# Substitutions in a minibinder against a Geodermatophilaceae polyketide cyclase

The target was a polyketide cyclase from Geodermatophilaceae, or possibly one domain of it.

Target sequence: MAKIDTSIEVNASREQVFEALTDLDLLPVWSTITVETHGTPRKPIEEGDTFVQTLRVLGRNLESTWGVTQLQRPQRVSYSSEAPGGGMLRMVQTVEEADGGSRVVVELDYELPGGLVGELFDSAYAERRNERELEHSLHNLKELIEARASR

Starting binder: MTEEEFEEIKEELLEEYAEGLPFLVLYVYRESKEKNMSEEEIYRDIVETVENYLKENAPEEFSEEEYEEVKEELVEMFMDRLEKVRQ

Folding the sequences together gives this model.
């Protein structure tokens, strides 16, 4: 199992941040690997809702179905997606109060099929790429939220 | 470009590809089984995927020889990884 976490401070309230995080139509605007979303539920989203992302990975578009597995407004939302062959992707987004604004913490857990040996070999390599994409995406998210808050 | 500049950039591209390939291969494998693809079709699909990656990420300064060298190495990496998933 590989685990990546990163965070960013956003000059906006937790409610403003959480609203943007859970607006699934905004994913293509801020997530660097999300080409589009479709099948998105009515807002506000609820636990058990599902949606599809088209992701761009290493020159290829992939469709990935995600579910909302936990939701606690305005502090936390969790998503999961089953990868082919029994792999799993889990994303947990936490919004904390910070000095004058909010801190967004994103944890991404993924598990590749292939057993322990495969996981040890693959997890070291996969973690760096996903961490870079996540950091860039969080920067985009910060800019998006702060622009909306200053309208 | 110089040999040193090329090797540095090639290493970065290969490393980036290697980091994400284990995830990508799972989807490629499933698709190949669902579509009942031949070995030749799978190979062509992999080459096209690598070509798309290089179109998006390789510097325009690459000579044709530099481009082909990186492409060959990425395709080989992809094929090797896919073979591991099949086993």
């Amino acid at each position: 199992m590989a685990k990546i976490d990163t965070s960013i401070e956003v000059n906006a309230s937790r409610e403003q941040v959480f609203e943007a995080l859970t607006d699934l139509d905004l994913l293509p605007v801020w997530s660097t690997i999300t080409v589009e979303t479709h099948g998105t539920p009515r807002k506000p989203i609820e636990e058990g809702d599902t949606f599809v992302q088209t992701l761009r990975v290493l020159g290829r578009n992939l469709e990935s179905t995600w579910g909302v597995t936990q939701l606690q407004r305005p502090q936390r939302v969790s998503y999961s997606s089953e990868a082919p062959g029994g792999g799993m992707l889990r994303m947990v987004q936490t919004v904390e109060e910070a000095d004058g604004g909010s801190r967004v913490v994103v944890e991404l857990d993924y598990e590749l099929p292939g057993g322990l040996v495969g996981e040890l070999f693959d997890s070291a390599y996969a973690e760096r790429r996903n961490e870079r994409e996540l950091e860039h995406s969080l920067h985009n998210l910060k800019e998006l939220i702060e622009a909306r808050a200053s309208r | 470009m110089t040999e040193e500049e090329f090797e540095e950039i090639k290493e970065e591209l290969l490393e980036e590809y290697a980091e994400g390939l284990p995830f990508l291969v799972l989807y490629v494998y499933r698709e190949s089984k669902e579509k009942n693809m031949s070995e030749e079709e799978i190979y062509r699909d992999i080459v096209e995927t690598v070509e798309n990656y290089l179109k998006e990420n390789a510097p325009e300064e690459f000579s044709e020889e530099e481009y082909e060298e990186v492409k060959e190495e990425l395709v080989e990496m992809f094929m090797d990884r896919l073979e591991k998933v099949r086993q």

All structures and effects of sequence changes described here were predicted by computation, not measured.

## Candidate 1

The binder received leucine in place of Glu19, proline in place of Leu21 and lysine in place of Arg81. In helix 1, Glu19 had lain against target Tyr125 and formed salt bridges with Arg128 and Arg132, while Leu21 grazed target Leu58. Arg81, in helix 3, had no stable contact.

This set was predicted to underperform the starting design, which remained the baseline. Leu19 met target Asp122 and Tyr125, Pro21 met Val57 and Leu58, and Lys81 brushed Leu120. Lost salt bridges or a proline-strained helix may have outweighed the added packing.

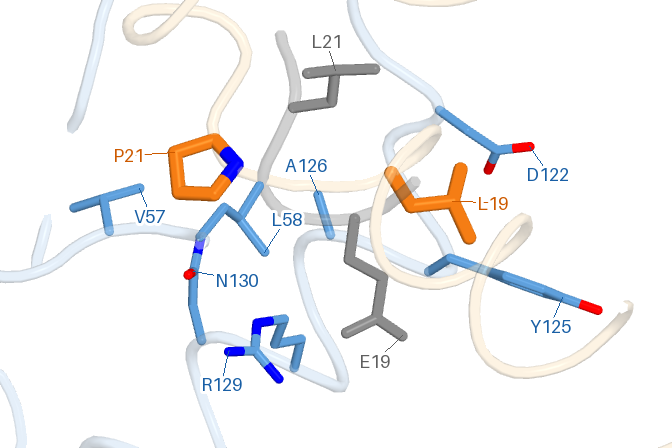
Leucine in place of Glu19 and proline in place of Leu21 near target Val57, Leu58 and Tyr125, with old side chains gray, new ones orange and target residues blue. In every panel, a dashed line is a polar contact in that particular model; the text follows the consensus of the predictions, so the two can differ.

## Candidate 2

Glycine went in place of both Glu19 and Ala58, and methionine in place of Lys84. Only Glu19 had engaged the target, unlike Ala58 in a binder loop and Lys84 in helix 3.

Against the baseline, this variant won on predicted affinity, and all three substitutions were carried forward. Gly19 only skimmed target Tyr125, Ala126 and Arg129, and Gly58 made no lasting contact. Met84 packed against target Leu120, and binder Pro22 gained Phe121. Glycine may have let the helices sit closer while methionine added hydrophobic contact, but their effects were not separated. Glu19's salt bridges were evidently dispensable.

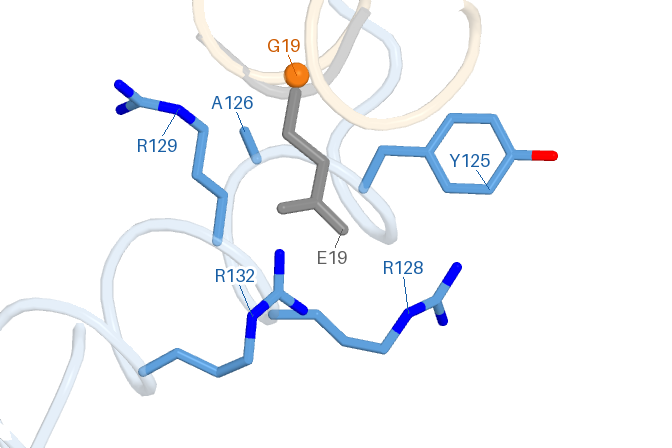
Glycine in place of Glu19, beside target Tyr125, Arg128, Arg129 and Arg132.

## Candidate 3

Helix 1 received glutamate in place of both Gly19 and Gly20, and isoleucine in place of Phe23. The glycines had lightly touched the target around Arg129, and Phe23 had rested on target Leu89, Tyr110 and Leu112.

Predicted binding was impaired. Glu19 reached target Arg128 and Arg129, Glu20 met Leu58, and Ile23 only grazed Tyr110 and Phe121. Binder Glu15 lost target Tyr125. Side chains replacing the glycines may have displaced the helix, though the smaller Ile23 could also have contributed.

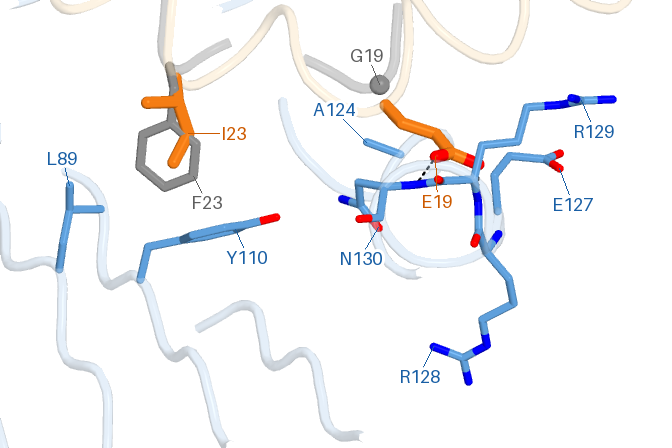
Glutamate in place of Gly19 and isoleucine in place of Phe23, near target Leu89, Tyr110, Arg128 and Arg129.

## Candidate 4

The only substitution was tyrosine in place of Glu16, a helix 1 residue in marginal contact with target Leu58 and Arg129.

With it, the binder was predicted to outperform the baseline, and Tyr16 was kept. The ring packed against target Leu58, Arg129 and Arg132, and the residue hydrogen-bonded to Glu133. Tyrosine probably suited this spot because it offered a flat face to the leucine and arginines, plus a hydrogen-bond donor for the glutamate.

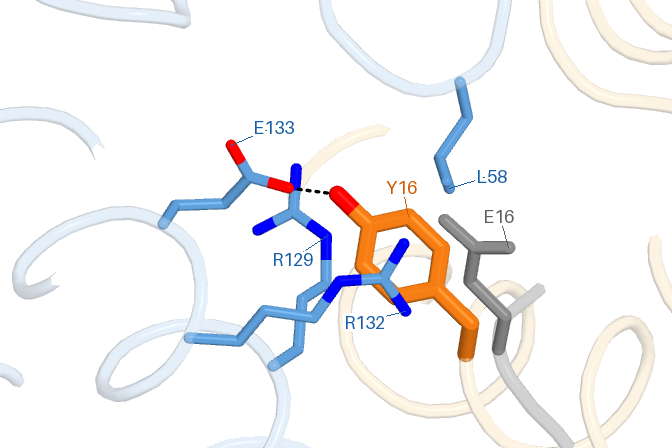
Tyrosine in place of Glu16, among target Leu58, Arg129, Arg132 and Glu133.

## Candidate 5

Isoleucine in place of Phe23 was tried alone. In the new baseline, this helix 1 ring lay against target Leu62 and Leu89.

The substitution was predicted to leave binding about the same and was not kept. Ile23 moved to target Leu112, and binder Leu21 picked up Leu58. One hydrophobic fit apparently replaced another, hinting that the glutamates mattered more in candidate 3, although that baseline differed.

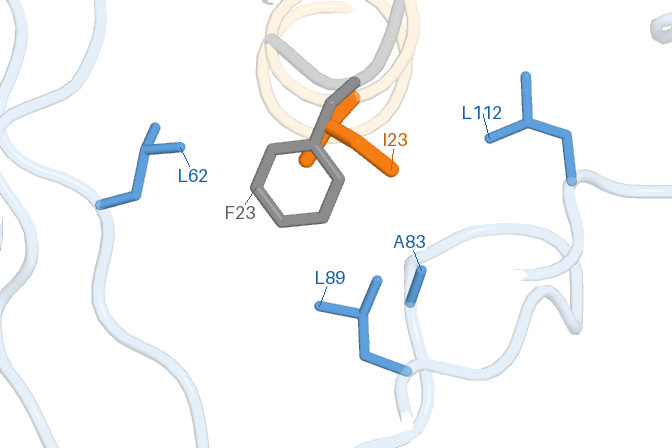
Isoleucine in place of Phe23, near target Leu62, Leu89 and Leu112.

## Candidate 6

Helix 2 received serine in place of Thr49, which had touched target Gly59 and hydrogen-bonded to Arg60.

In the predictions this roughly matched the baseline, which stayed. Ser49 still touched target Arg60 but lacked the hydrogen bond. Binder Tyr17 also lost its hydrogen bond to the target Leu58 backbone, and binder Leu26 left Pro113. None of these interactions seemed essential.

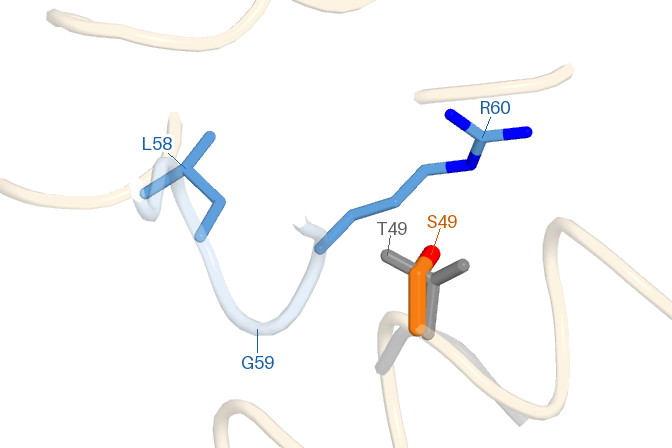
Serine in place of Thr49, beside target Leu58, Gly59 and Arg60.

## Candidate 7

Helix 1 took valine in place of Ile9, asparagine in place of Gly20 and isoleucine in place of Phe23. Ile9 had no stable contact, Gly20 skimmed target Val57, Leu58 and Arg129, and Phe23 lay on Leu62 and Leu89.

The variant lost to the baseline on predicted affinity. Val9 stayed out of contact, Asn20 touched target Leu58 and hydrogen-bonded to Asn130, and Ile23 met Tyr110. Binder Tyr16 lost its bond to target Glu133. Since Ile23 alone was neutral, crowding at position 20 was a plausible cause, though Val9 was not excluded.

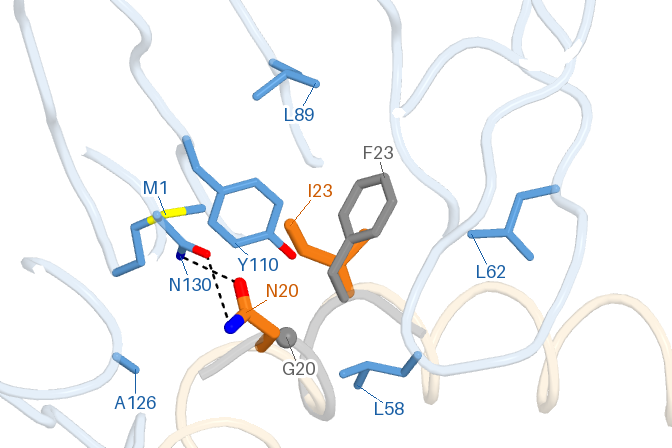
Isoleucine in place of Phe23 and asparagine in place of Gly20, near target Leu58, Tyr110 and Asn130.

## Candidate 8

This candidate had leucine in place of Glu15, aspartate in place of Tyr17 and glutamine in place of Glu56. In helix 1, Glu15 had touched target Tyr125, and Tyr17 had packed on Leu58 and bonded to its backbone. In helix 2, Glu56 had formed a salt bridge with target Arg56.

Predicted binding was severely impaired, and no reliable complex emerged from which to read contacts. Trading a ring for a charge beside hydrophobic target Leu58 may have been costly, as may neutralizing Glu56.

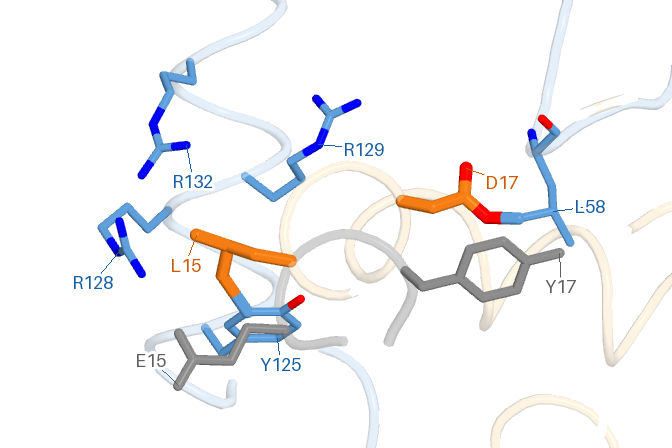
Leucine in place of Glu15 and aspartate in place of Tyr17, near target Leu58 and Tyr125.

## Candidate 9

Lysine went in place of Glu11, a helix 1 residue without steady target contact.

The binder was expected to perform about as well as the baseline, which was retained. Lys11 found no partner either, probably explaining why the charge reversal mattered little.

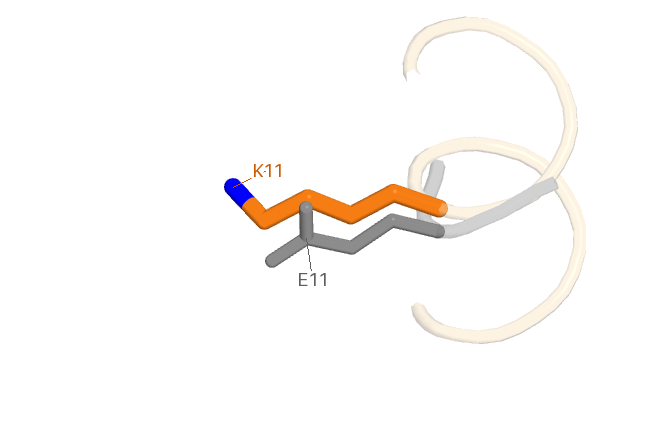
Lysine in place of Glu11, with no target residue close enough to draw.

## Candidate 10

Helix 1 received histidine in place of Tyr27, which had spanned target Leu62 and Pro84, both on strands.

This was predicted to weaken binding greatly. His27 kept target Leu62 but missed Pro84, while binder Leu26 lost Pro113, Val28 lost Arg60, and Tyr17 lost its backbone hydrogen bond. The smaller, more polar ring apparently could not cover the patch.

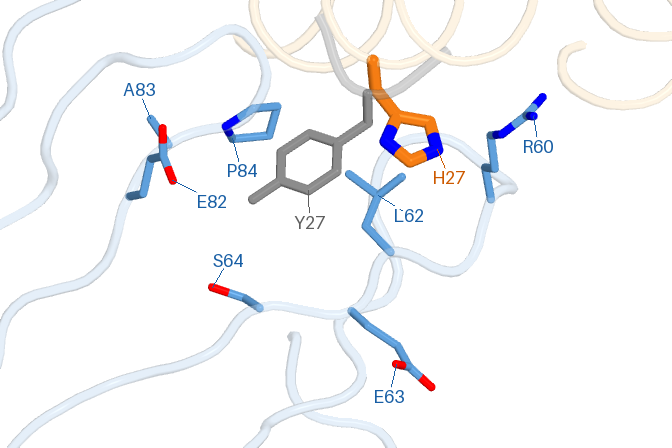
Histidine in place of Tyr27, near target Arg60, Leu62 and Pro84.

## Candidate 11

Next came glutamine in place of Tyr27, the same ring lying across target Leu62 and Pro84.

Its predicted standing was far below the baseline. Gln27 also held only target Leu62, and binder Leu24 slipped off Leu62 and gained Val57. A flexible amide was probably a poor replacement for an aromatic face against proline.

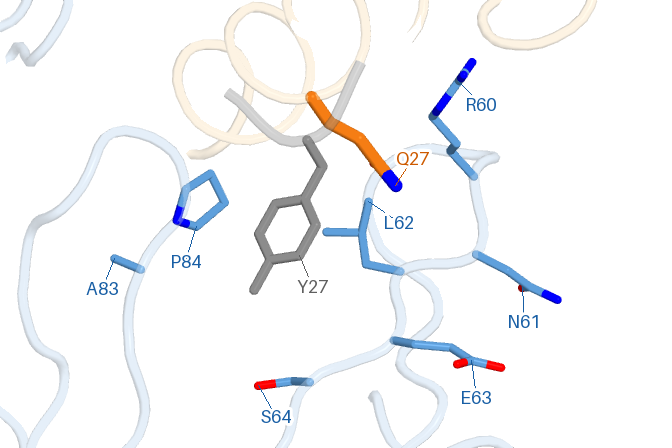
Glutamine in place of Tyr27, near target Arg60, Leu62 and Pro84.

## Candidate 12

The substitutions were leucine in place of Tyr17, valine in place of Ala18 and lysine in place of Arg81. In the baseline, these binder residues contacted target Leu58, Tyr125 and Leu120, respectively.

The variant lost heavily on predicted affinity and could not be placed confidently on the target. Removing the Tyr17 ring was a suspect shared with candidate 8, but branched valine might also have disturbed helix 1.

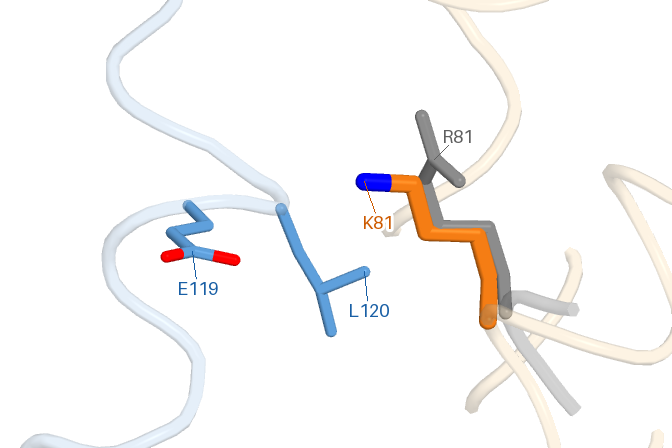
Lysine in place of Arg81, beside target Glu119 and Leu120.

## Candidate 13

The binder took valine in place of Glu15, isoleucine in place of Leu26 and aspartate in place of Glu56. Glu15 had touched target Tyr125, Leu26 in helix 1 had lain on Pro84 and Pro113, and Glu56 had paired with Arg56.

Modelled binding was sharply impaired. Val15 and Asp56 kept their partners, while Ile26 held target Pro113 and exchanged Pro84 for Gly85 and Leu120. Binder Arg30 also lost target Pro84, and Phe23 left Leu89. The beta-branched residues may have shifted helix 1, though neither was tested alone.

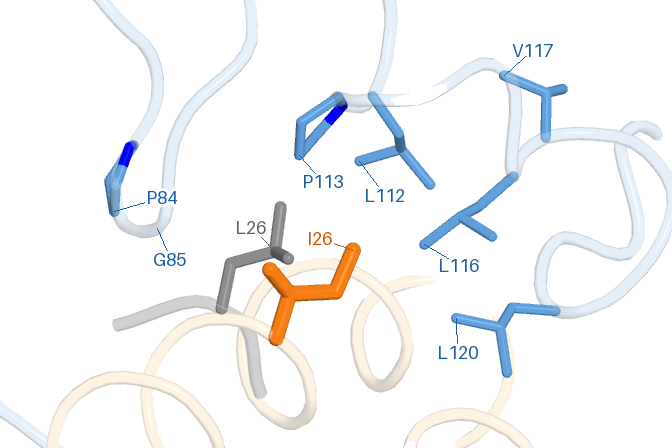
Isoleucine in place of Leu26, among target Pro84, Gly85, Pro113 and Leu120.

## Candidate 14

Glutamine went in place of Glu31, and tryptophan in place of both Asn52 and Gln87. Glu31 in helix 1 had formed a salt bridge with target Arg60, and Asn52 in helix 2 had bonded to the Gly59 backbone. Terminal Gln87 had no steady contact.

With these in place, the binder was predicted to fall far short of the baseline. Gln31 made only a hydrogen bond to target Arg60, Trp52 touched Gly59 without bonding, and Trp87 found no partner. Binder Leu24 lost target Leu62. Weaker polar anchoring around target Gly59 and Arg60 was a plausible explanation.

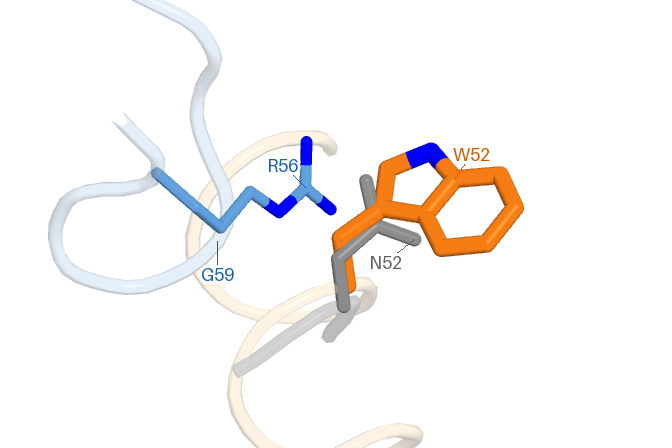
Tryptophan in place of Asn52, beside target Arg56 and Gly59.

## Candidate 15

Helix 1 received asparagine in place of Gly19, glycine in place of Pro22 and tyrosine in place of Leu24. Gly19 had skimmed the target helix around Ala126, Pro22 had rested on Leu120 and Phe121, and Leu24 on Leu58, Arg60 and Leu62.

The set was predicted to weaken binding drastically, leaving no trustworthy pose. Added bulk at 19 or 24, or lost packing at 22, could each have been responsible.

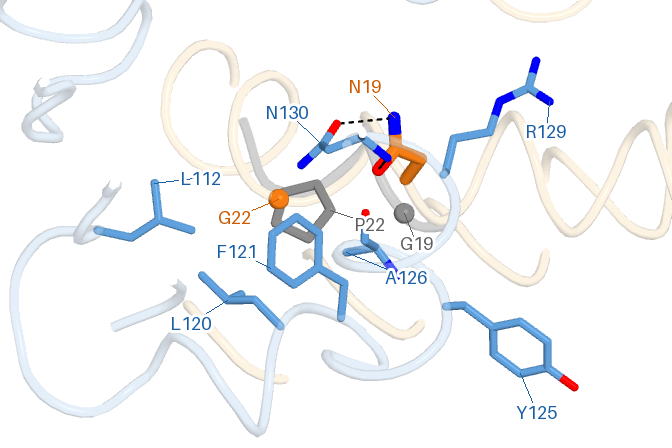
Asparagine in place of Gly19 and glycine in place of Pro22, near target Leu120, Phe121 and Ala126.

## Candidate 16

The single substitution was tryptophan in place of Glu56, the helix 2 partner of target Arg56.

It was predicted to underperform the baseline. Trp56 lay against target Arg56 and Gly59, but this packing apparently did not repay the lost salt bridge.

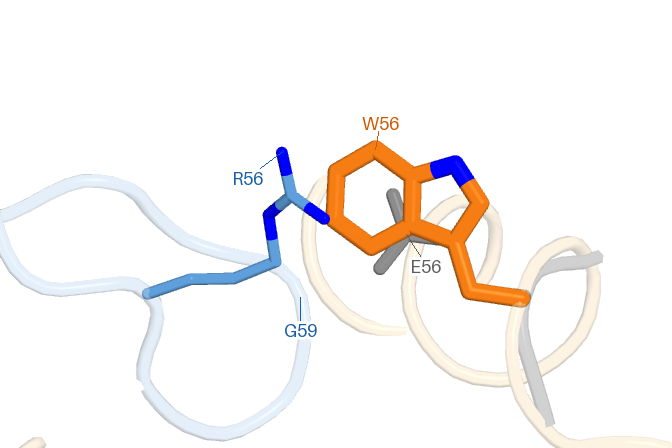
Tryptophan in place of Glu56, beside target Arg56 and Gly59.

## Candidate 17

Helix 1 took tryptophan in place of Tyr16, valine in place of Ala18 and alanine in place of Gly19. Tyr16 had linked target Leu58 to Arg129, Arg132 and Glu133, while Ala18 touched Tyr125 and Gly19 grazed it.

The variant lost by a wide margin on predicted affinity. Trp16 touched target Arg129 and Glu133 but lacked the hydrogen bond and the Leu58 and Arg132 contacts. Val18 lost target Tyr125, while Ala19 pressed on Tyr125 and Arg129. Together, the larger side chains probably spoiled a close fit.

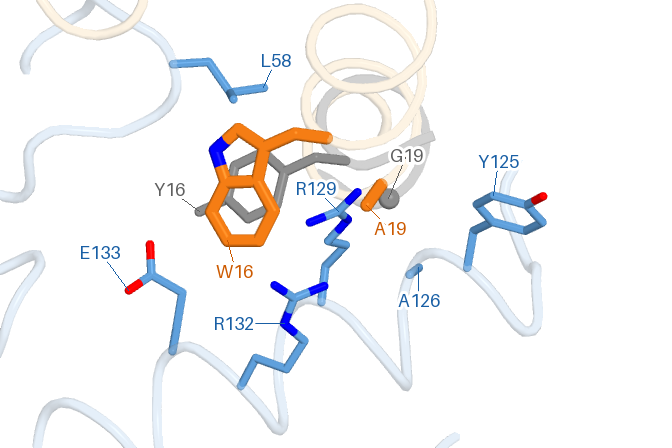
Tryptophan in place of Tyr16 and alanine in place of Gly19, near target Leu58, Tyr125, Arg129 and Glu133.

## Candidate 18

This candidate carried leucine in place of Tyr27, glutamine in place of Asn52 and serine in place of Arg81. The originals had contacted target Leu62 and Pro84, the Gly59 backbone, and Leu120, respectively.

Predicted binding was strongly impaired. Leu27 met target Arg60 and Leu62 but missed Pro84, Gln52 touched Gly59 without the hydrogen bond, and Ser81 kept Leu120. Losing Pro84 echoed the other replacements of Tyr27, although the accompanying substitutions may have contributed.

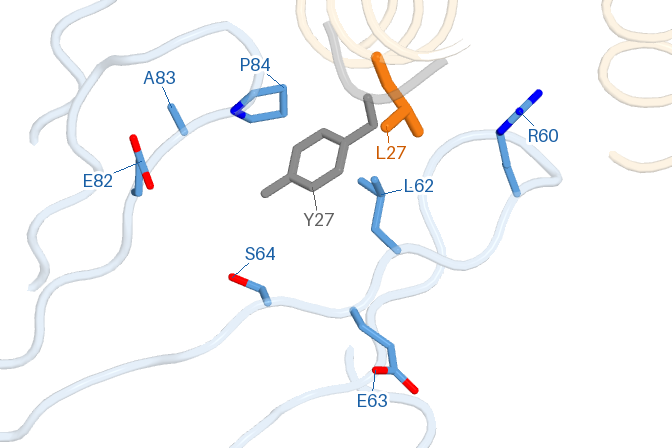
Leucine in place of Tyr27, near target Arg60, Leu62 and Pro84.

## The best design and what the target favors

Candidate 4 was the best overall, with a confidently modelled interface and far better predicted binding than the start. It carried tyrosine in place of Glu16, glycine in place of both Glu19 and Ala58, and methionine in place of Lys84.

Final binder: MTEEEFEEIKEELLEYYAGGLPFLVLYVYRESKEKNMSEEEIYRDIVETVENYLKENGPEEFSEEEYEEVKEELVEMFMDRLEMVRQ

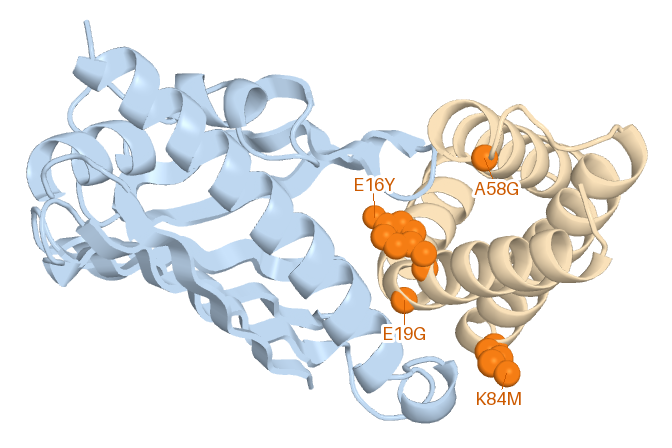
The final complex, with the target pale blue, the binder pale orange and side chains differing from the start as orange spheres.

The predictions favored a closely fitted helix 1, most clearly with tyrosine at binder positions 16 and 27. Tyr16 joined target Leu58 to the helix bearing Arg129 and Glu133, while Tyr27 covered Leu62 and Pro84. Position 23 accepted either phenylalanine or isoleucine. Evidence from combined substitutions also supported Tyr17 and Leu24 against target Leu58, Leu26 against Pro84, Pro22 and Met84 against Leu120, and small residues at 18 to 20.

On the polar side, the predictions preferred Glu56 opposite target Arg56 and, less certainly, Glu31 opposite Arg60 and Asn52 at the Gly59 backbone. They argued against smaller side chains at binder position 27, crowding the glycines at 19 and 20, and exchanging these polar partners for bulk.